Swapping side chains on an antibody against a translational machinery protein

The target is a translational machinery protein: MSFFHAVLLIDHHTAKILQFDAKQVEIETVFEKTLHTRQHNSEVRTEHEFFTEVCNALDGITEILVVGSHMAQADFRRNIEKHHAAVAKRVVGWETVDHPTDAQLVAFARHYFAEHEREAQSPPAE

The starting antibody Fv, numbered sequentially along each chain: VH: EVQLVQSGAEVKKPGESLKISCKGSGYTFSEYSVGWVRQMPGKGLEWMGMILLPFGFLYYSEKFKVQVTISADKSISTAYLQWSSLKASDTAMYYCARGGVFRFSPLDYWGQGTLVTVSS VL: DIVMTQTPLSLSVTPGQPASISCRSSQSLLNGNENRRLHWYLQKPGQSPQLLIYEASKRFSGVPDRFSGSGSGTDFTLKISRVEAEDVGVYYCMQAAEIPSTFGQGTKVEIK

The two are predicted to dock like this:
């Protein structure tokens, strides 16, 4: 069974998925397989396979925060909006951070989800 | 009372270095962010970058990334904006401002500004 | 970079009359379903900017209720129900959806 929350750190060749609750963190890394080394005409198909594996690893997660470089996020967002609508609907935010540690990333994500939950539960104050 | 007090006005020549400061008081400095905003004479506001102190994350506008360094010293509740080599085009008012724990947080309290004049 | 376009660039308003300032972004500012990445600031003559409205529609502490913000996605509006002499200055919208954050050009509000 997957946790309720996950943060996905995505770049061009790896995706790190940190699933957590109040007490525990589990980490999974998805690697892009290099079928054709270096620059290749088939990289779009390889990229799609990579993103599909990332989405499979996110199965069962209810709320997802996506973190990574601007370009990696844009590519991932484009793919999941076309091909993985269920995952796209579970993404609650897209953020850029530079080279976080796992601990920094989990701490950031915990604050992010806490603020997201507060906003969803609290009607605007007058 | 939340306050951000910036270092005083600077008159510099091209090629000189400069480090200006922004001291926060009236709140727990390390729990917030500090952003930097430039205003050229007679012009609008430009976001330069920010530091998210709880996590140590730095964000730069690409326009400024190689020109300035943003840093902070939590022990004295002070953020810094630093140039290694000033240009005449750096003549502007520079504001620091406090934000929340996230990059998208509003800049809620602002310093008084530091006027930097760079001329031969 | 996301371009923020304010209209009008200048307003001359009779005291007590309403004012409305439009801010349009070159792309959606939604992050997921959240509409939290648009803020409004006022810079009075000779002063630092000050926060007025955050997250499109929330008034900052101490801001009079004659100020209101609305809009979502790409189109945002700041309204002043009754302009007072103390409201003179330059109004800026700012997006915080992408790096770099960007401001609109500013709308100068004057009393006529």
């Amino acid at each position: 069974m997957s946790f309720f929350h996950a943060v996905l750190l995505i770049d061009h060749h790896t995706a790190k998925i940190l699933q957590f609750d109040a007490k525990q963190v589990e980490i999974e890394t998805v690697f892009e397989k290099t079928l054709h080394t270096r620059q290749h005409n088939s990289e779009v198909r390889t990229e799609h396979e990579f993103f599909t594996e990332v989405c499979n690893a996110l199965d069962g997660i209810t709320e997802i925060l996506v973190v990574g470089s601007h370009m990696a996020q844009a590519d991932f967002r484009r793919n999941i909006e076309k091909h993985h609508a269920a995952v796209a609907k579970r993404v609650v935010g897209w953020e850029t951070v530079d080279h976080p540690t796992d601990a920094q990333l989990v701490a950031f994500a915990r604050h992010y989800f806490a603020e997201h939950e507060r906003e969803a539960q609290s009607p605007p104050a007058e | 009372e939340v306050q951000l007090v910036q270092s005083g006005a600077e008159v510099k020549k091209p090629g000189e270095s400069l480090k200006i400061s922004c001291k926060g008081s009236g709140y727990t400095f390390s729990e917030y962010s500090v952003g930097w905003v430039r205003q050229m004479p007679g012009k609008g506001l430009e976001w330069m970058g920010m530091i998210l102190l709880p996590f140590g994350f730095l964000y730069y506008s690409e326009k400024f990334k190689v020109q300035v360094t943003i840093s902070a010293d939590k022990s004295i509740s002070t953020a810094y904006l630093q140039w290694s080599s000033l240009k005449a085009s750096d003549t502007a008012m520079y504001y620091c401002a406090r934000g929340g724990v996230f990059r998208f947080s509003p800049l809620d309290y602002w310093g008084q500004g530091t006027l930097v004049t760079v001329s031969s | 970079d996301i371009v923020m376009t304010q209209t009008p660039l200048s307003l001359s308003v009779t005291p007590g009359q309403p004012a409305s300032i439009s801010c349009r972004s070159s792309q959606s500012l939604l992050n997921g379903n959240e509409n939290r990445r648009l803020h409004w600031y006022l810079q009075k003559p000779g002063q630092s900017p000050q926060l007025l409205i955050y997250e499109a529609s929330k008034r900052f502490s101490g801001v009079p209720d004659r100020f209101s913000g609305s809009g979502s996605g790409t189109d945002f509006t700041l309204k002043i129900s009754r302009v007072e002499a103390e409201d003179v200055g330059v109004y800026y919208c700012m997006q915080a959806a992408e790096i770099p954050s960007t401001f609109g050009q500013g709308t100068k509000v004057e009393i006529k």

All structures and binding changes here are computed predictions, not measurements.

Problem: Round 1 tries VH Y59A and VL G32A. VH Y59, in CDR-H2, rests on target T96 and hydrogen-bonds to its backbone, while VL G32, in CDR-L1, grazes target V91 and W94. Better binder, worse, or equivalent?

Solution: Worse, by prediction, and with no reliable pose. Alanine cannot supply tyrosine's ring or hydrogen bond, which may contribute.

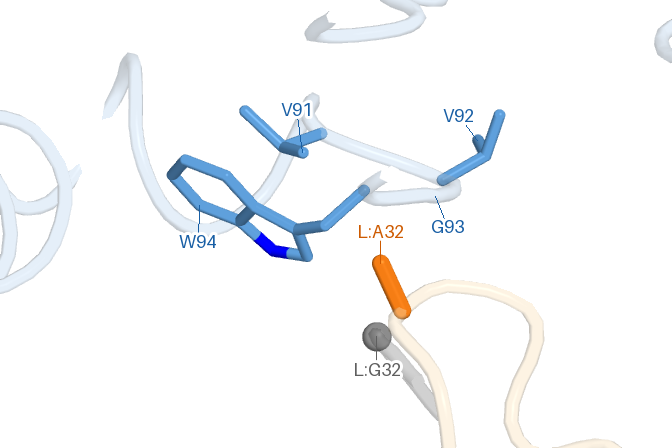
VL G32A overlaid on the parent's pose near target V91 to W94, with the old residue gray, the new orange and the target blue. These views use one predicted model apiece and draw its polar contacts as dashes; the text follows the consensus of the predictions, so the two can differ.

Problem: Round 2 pairs VH F55Q with VL R37Y. VH F55 lies against target A107, F108 and H111, and VL R37 forms a salt bridge with target E95 and a hydrogen bond with Y112. Keep or toss?

Solution: Toss; predicted binding worsens. The pose is uncertain, but giving up a hydrophobic ring and a charge pair is plausibly costly.

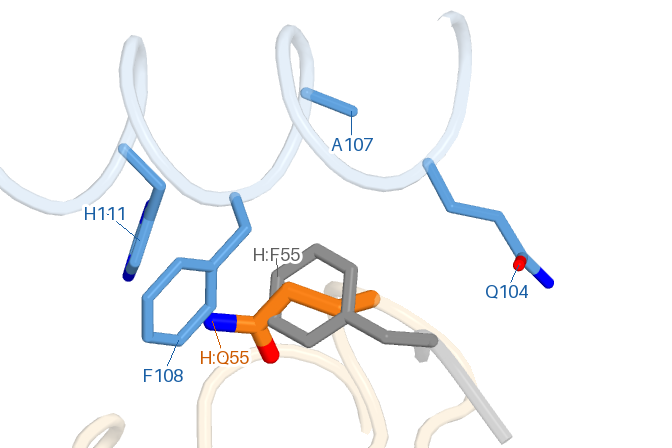
VH F55Q beside target Q104, A107, F108 and H111.

Problem: Round 3 makes VH F55Y and VH F57L, both in CDR-H2. The latter ring contacts target V97, P100, Q104 and F108. Do these swaps weaken binding?

Solution: Yes, the model says they do, though it cannot place the complex confidently. This largely nonpolar patch may favor plain phenyl rings.

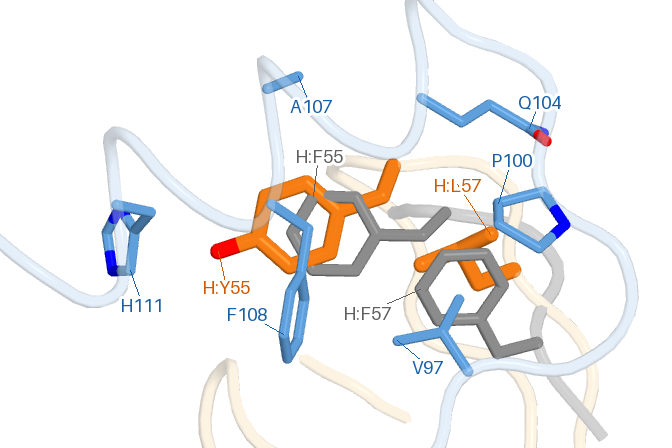
VH F55Y and F57L around target V97, F108 and H111.

Problem: Round 4 replaces the same rings through VH F55L and VH F57L, and adds VL E34Q where glutamate hydrogen-bonds to target H116. Should binding stay intact or change?

Solution: Expect a change for the worse. No dependable pose emerges, but leucine is also greasy, hinting that shape matters too.

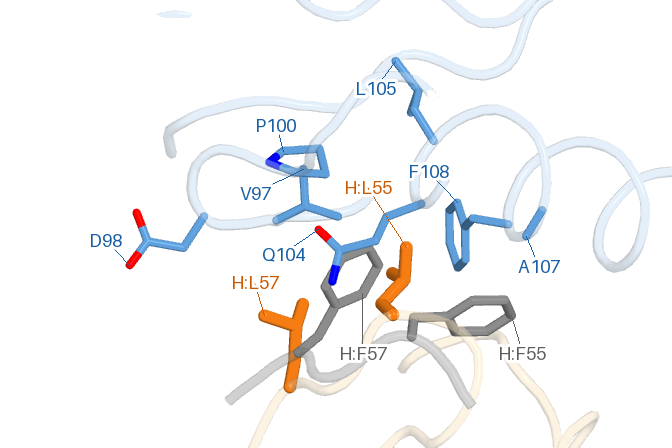
VH F55L and F57L near target P100, Q104 and F108.

Problem: Round 5 combines VH F57M, VH F102Q and VL R37V. The new site, VH F102 in CDR-H3, sits against target F108, H111, Y112 and E115. Briefly, what happens to binding?

Solution: It is predicted to suffer, with the pose unresolved. Two rings and the salt bridge to target E95 go together, so blame cannot be assigned.

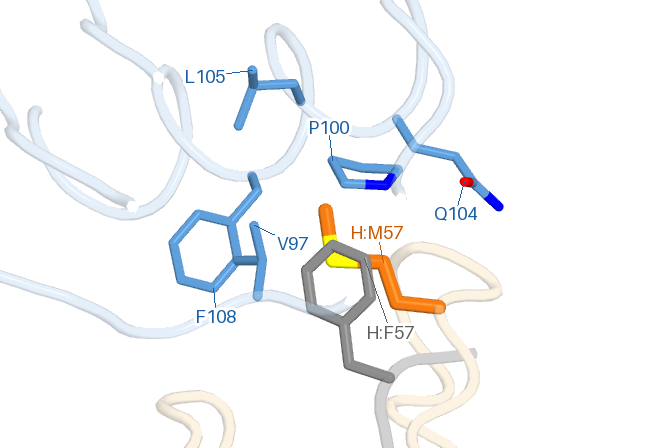
VH F57M beside target V97, P100, Q104 and F108.

Problem: Round 6 tries VH Y59F, at the hydrogen bond to target T96, and VH F102W, against the target helix. Better, worse, or equivalent?

Solution: A worse predicted binder. Without a trustworthy pose, the missing hydroxyl and tryptophan's bulk are only suspects.

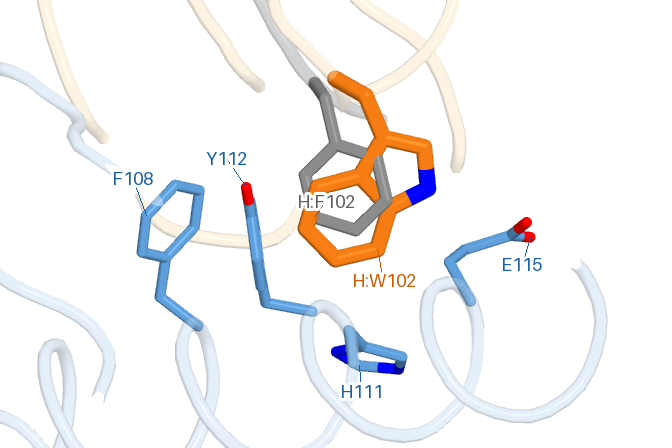
VH F102W beside target F108, H111, Y112 and E115.

Problem: Round 7 makes VL N33R and VL R36F in CDR-L1. The asparagine has no stable partner, and the old arginine only brushes target E115. Keep or toss?

Solution: Keep; predicted binding improves, and both swaps join the parent sequence. VL R33 forms a salt bridge with target E63 and lies against H116, taking over its hydrogen bond from VL E34. VL F36 finds no lasting contact, so arginine's reach and charge are the likelier explanation, though untested alone.

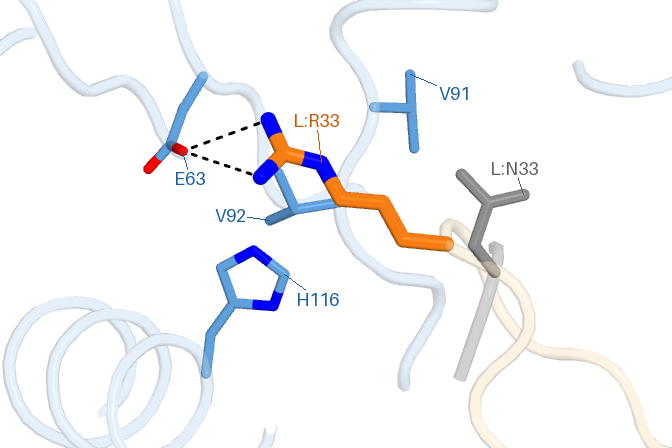
VL N33R near target E63 and H116.

Problem: Round 8 combines VH F57L, on the patch around target P100, with VL G32A, where glycine skims target V91 to W94. Does this weaken binding?

Solution: Yes, in the model. Leucine no longer reaches target P100, VL N31 loses its hold on target W94, and VL R37 its hydrogen bond to target Y112. The added methyl may disturb CDR-L1.

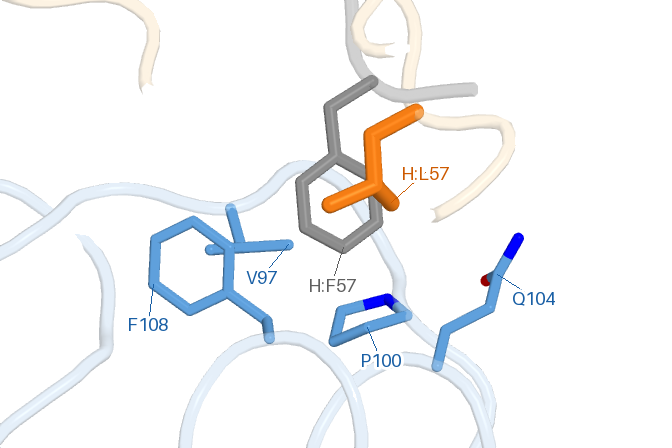
VH F57L beside target V97, P100, Q104 and F108.

Problem: Round 9 tries VL R33N, at the arginine engaging target E63 and H116, and VL S101L, at a CDR-L3 serine without a steady partner. Is binding left intact or changed?

Solution: Changed for the worse, by prediction. The pose is unreliable, but the result fits the idea that the arginine helps.

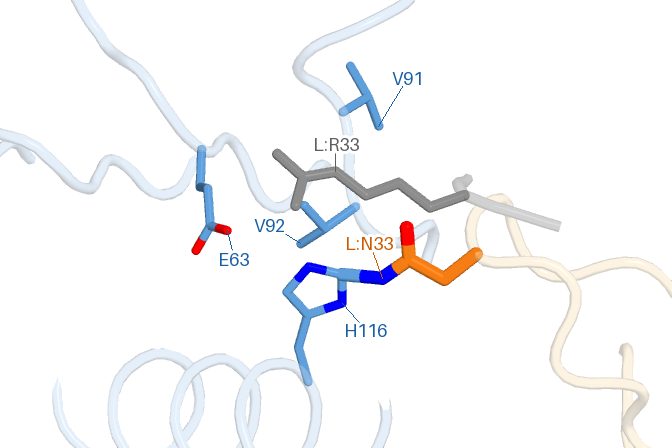
VL R33N near target E63 and H116.

Problem: Round 10 pairs VH Y59F, beside target T96, with VH F104Y, whose original CDR-H3 ring touches target E95 and Y112. In short, the effect on binding?

Solution: Modelled binding is impaired. VH F59 contacts target T96 and V97 without the hydrogen bond, and VH Y104 retains only target Y112. VL N31 and VL R37 also lose contacts, so several small losses may add up.

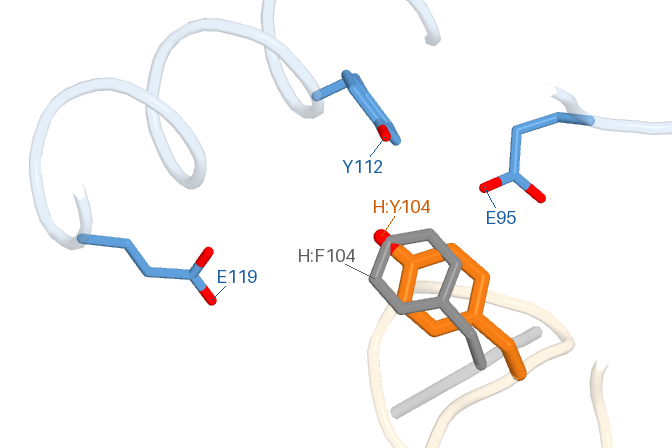
VH F104Y near target E95, Y112 and E119.

Problem: Round 11 makes VH F102M and VH F104W, replacing two rings that both touch target Y112. Better, worse, or equivalent?

Solution: A far better predicted binder, and the new parent sequence. The pose shifts: VH M102 lies on target F108, H111 and Y112, VH W104 covers target Y112 and E115, and VL R37 gains a salt bridge to target E119. Hydrogen bonds to the target backbone at W94 and T96 disappear. A flexible chain beside a broader ring may fit the helix better, but neither swap can claim sole credit.

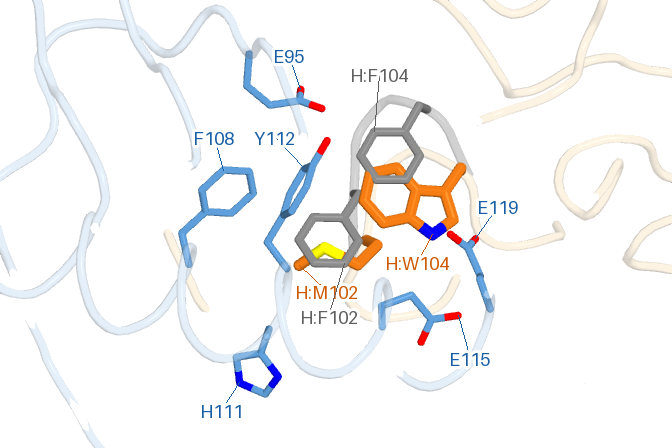
VH F102M and F104W along target F108, H111, Y112 and E115.

Problem: Round 12 tries VH F55L and VH Y59G. The phenylalanine still covers target A107, F108 and H111, while the tyrosine now only grazes target E95 to V97 and F108. Keep or toss?

Solution: Toss; computed binding worsens greatly, with no convincing pose. Leucine may cover too little helix, and glycine may loosen CDR-H2.

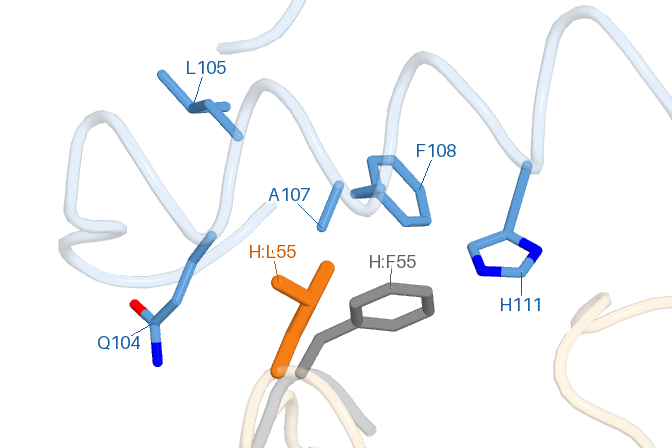
VH F55L overlaid on the parent's pose near target A107, F108 and H111.

Problem: Round 13 pairs VH F55L with VL R33L, where arginine now leans on target A120. Does binding weaken?

Solution: Yes, the predicted drop is large. VH L55 keeps the backbone hydrogen bond to target Q104 but misses H111. VL L33 touches target H116, VH W104 slips off target E115, and VL E55 ends up near the like-charged target E119. Lost coverage and lost positive charge could both matter.

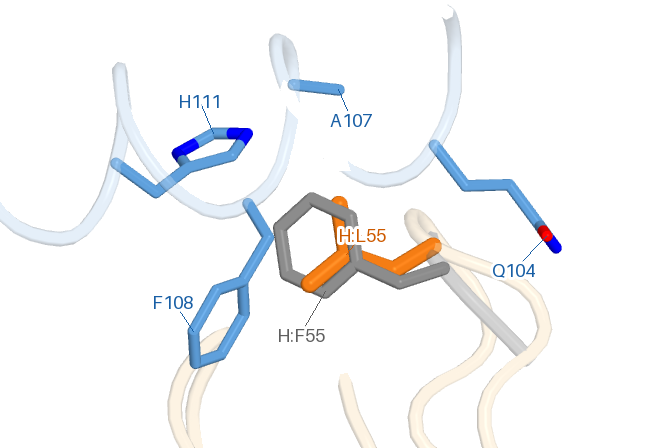
VH F55L beside target Q104, A107, F108 and H111.

Problem: Round 14 makes VL N31D, VL E34A and VL K58R. The asparagine hydrogen-bonds to target E119, the glutamate brushes E119 and the target's tail, and the CDR-L2 lysine sits near target R118. Should binding hold steady or change?

Solution: Expect a change for the better; all three enter the parent sequence. VL D31 and VL A34 have no stable partners, and VL R58 still faces a like charge, so their own contacts explain little. The gain may be indirect: VL R33 adds a salt bridge to target E119 and a hydrogen bond to the H116 backbone, while VL N35 meets target A125.

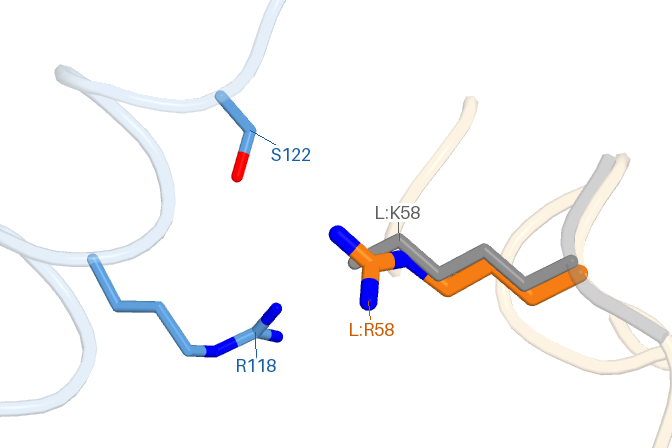
VL K58R near target R118 and S122.

Problem: Round 15 tries VH M102F and VL E55K. The methionine contacts target F108, H111, Y112 and E115, and the CDR-L2 glutamate pairs with target R118 while sitting near E115. Briefly, how does binding fare?

Solution: It is predicted to fall sharply, although phenylalanine touches the same residues and lysine pairs with target E119. VH W104 loses target E115, VL R33 its bond to the target H116 backbone, and VL N35 target A125, suggesting a disturbed overall fit.

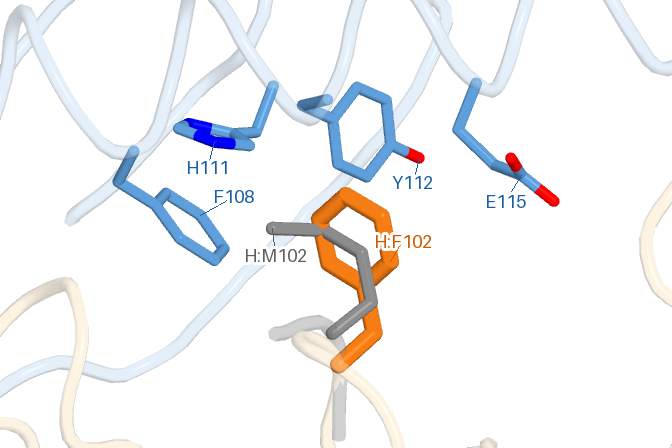
VH M102F beside target F108, H111, Y112 and E115.

Problem: Round 16 makes VL E55D and VL R58Y, changing both the salt-bridge partner and the like-charged neighbor of target R118. Better, worse, or equivalent?

Solution: Worse, as modelled. Aspartate loses the bridge, probably because it is shorter, and tyrosine merely skims target P123 and A125. The contacts lost elsewhere in round 15 vanish again.

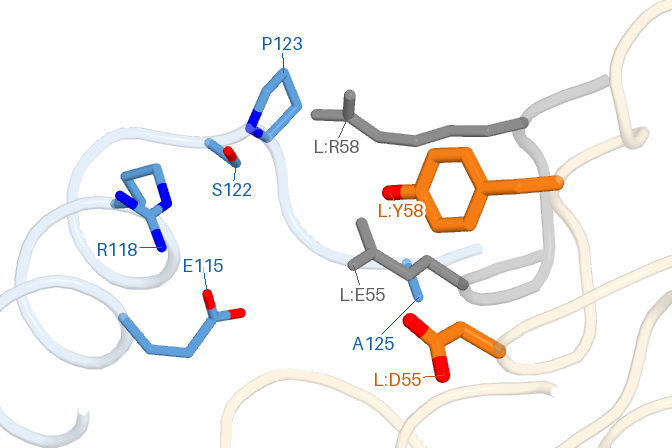
VL E55D and R58Y near target E115, R118, P123 and A125.

Problem: Round 17 tries VH F57Y, on the patch around target V97 and P100, and VH Y59H, at the light contact with target T96. Keep or toss?

Solution: Toss; predicted binding is far worse. Burying a hydroxyl in that patch may be costly, but there is no firm pose to confirm it.

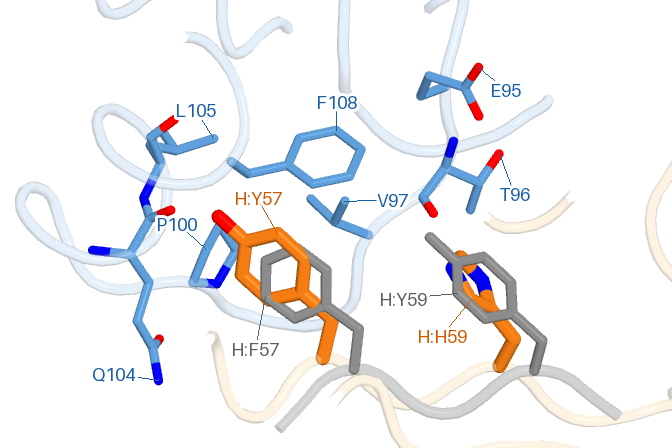
VH F57Y and Y59H near target T96, V97, P100 and F108.

The best design is the parent sequence from round 14, predicted to bind far better than the start. It carries VH F102M and F104W, plus VL N31D, N33R, E34A, R36F and K58R.

Its sequence: VH: EVQLVQSGAEVKKPGESLKISCKGSGYTFSEYSVGWVRQMPGKGLEWMGMILLPFGFLYYSEKFKVQVTISADKSISTAYLQWSSLKASDTAMYYCARGGVMRWSPLDYWGQGTLVTVSS VL: DIVMTQTPLSLSVTPGQPASISCRSSQSLLDGRANFRLHWYLQKPGQSPQLLIYEASRRFSGVPDRFSGSGSGTDFTLKISRVEAEDVGVYYCMQAAEIPSTFGQGTKVEIK

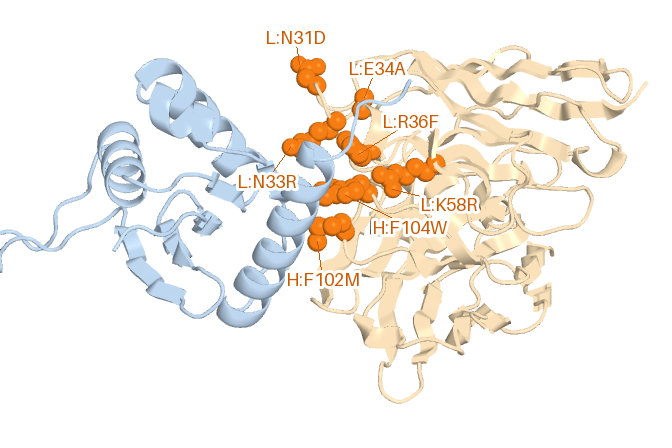
The final complex, with the target pale blue, the binder pale orange and changed side chains as orange spheres.

The predictions favor hydrophobic cover along the target helix from Q104 to E115 and the neighboring V97 and P100. That means phenylalanine at VH 55 and 57, with methionine at VH 102 beside tryptophan at VH 104. Around this core they favor long, complementary charges: VH R103 for target E95, VL R33 and VL R37 for target E119, and VL E55 for target R118.

They disfavor smaller or more polar replacements for the CDR-H2 phenylalanines, replacing VH Y59 or VL G32, removing the arginines at VL 33 and 37, and shortening or reversing the charge of VL E55. Every round changes several residues at once, so each single-position preference remains an inference.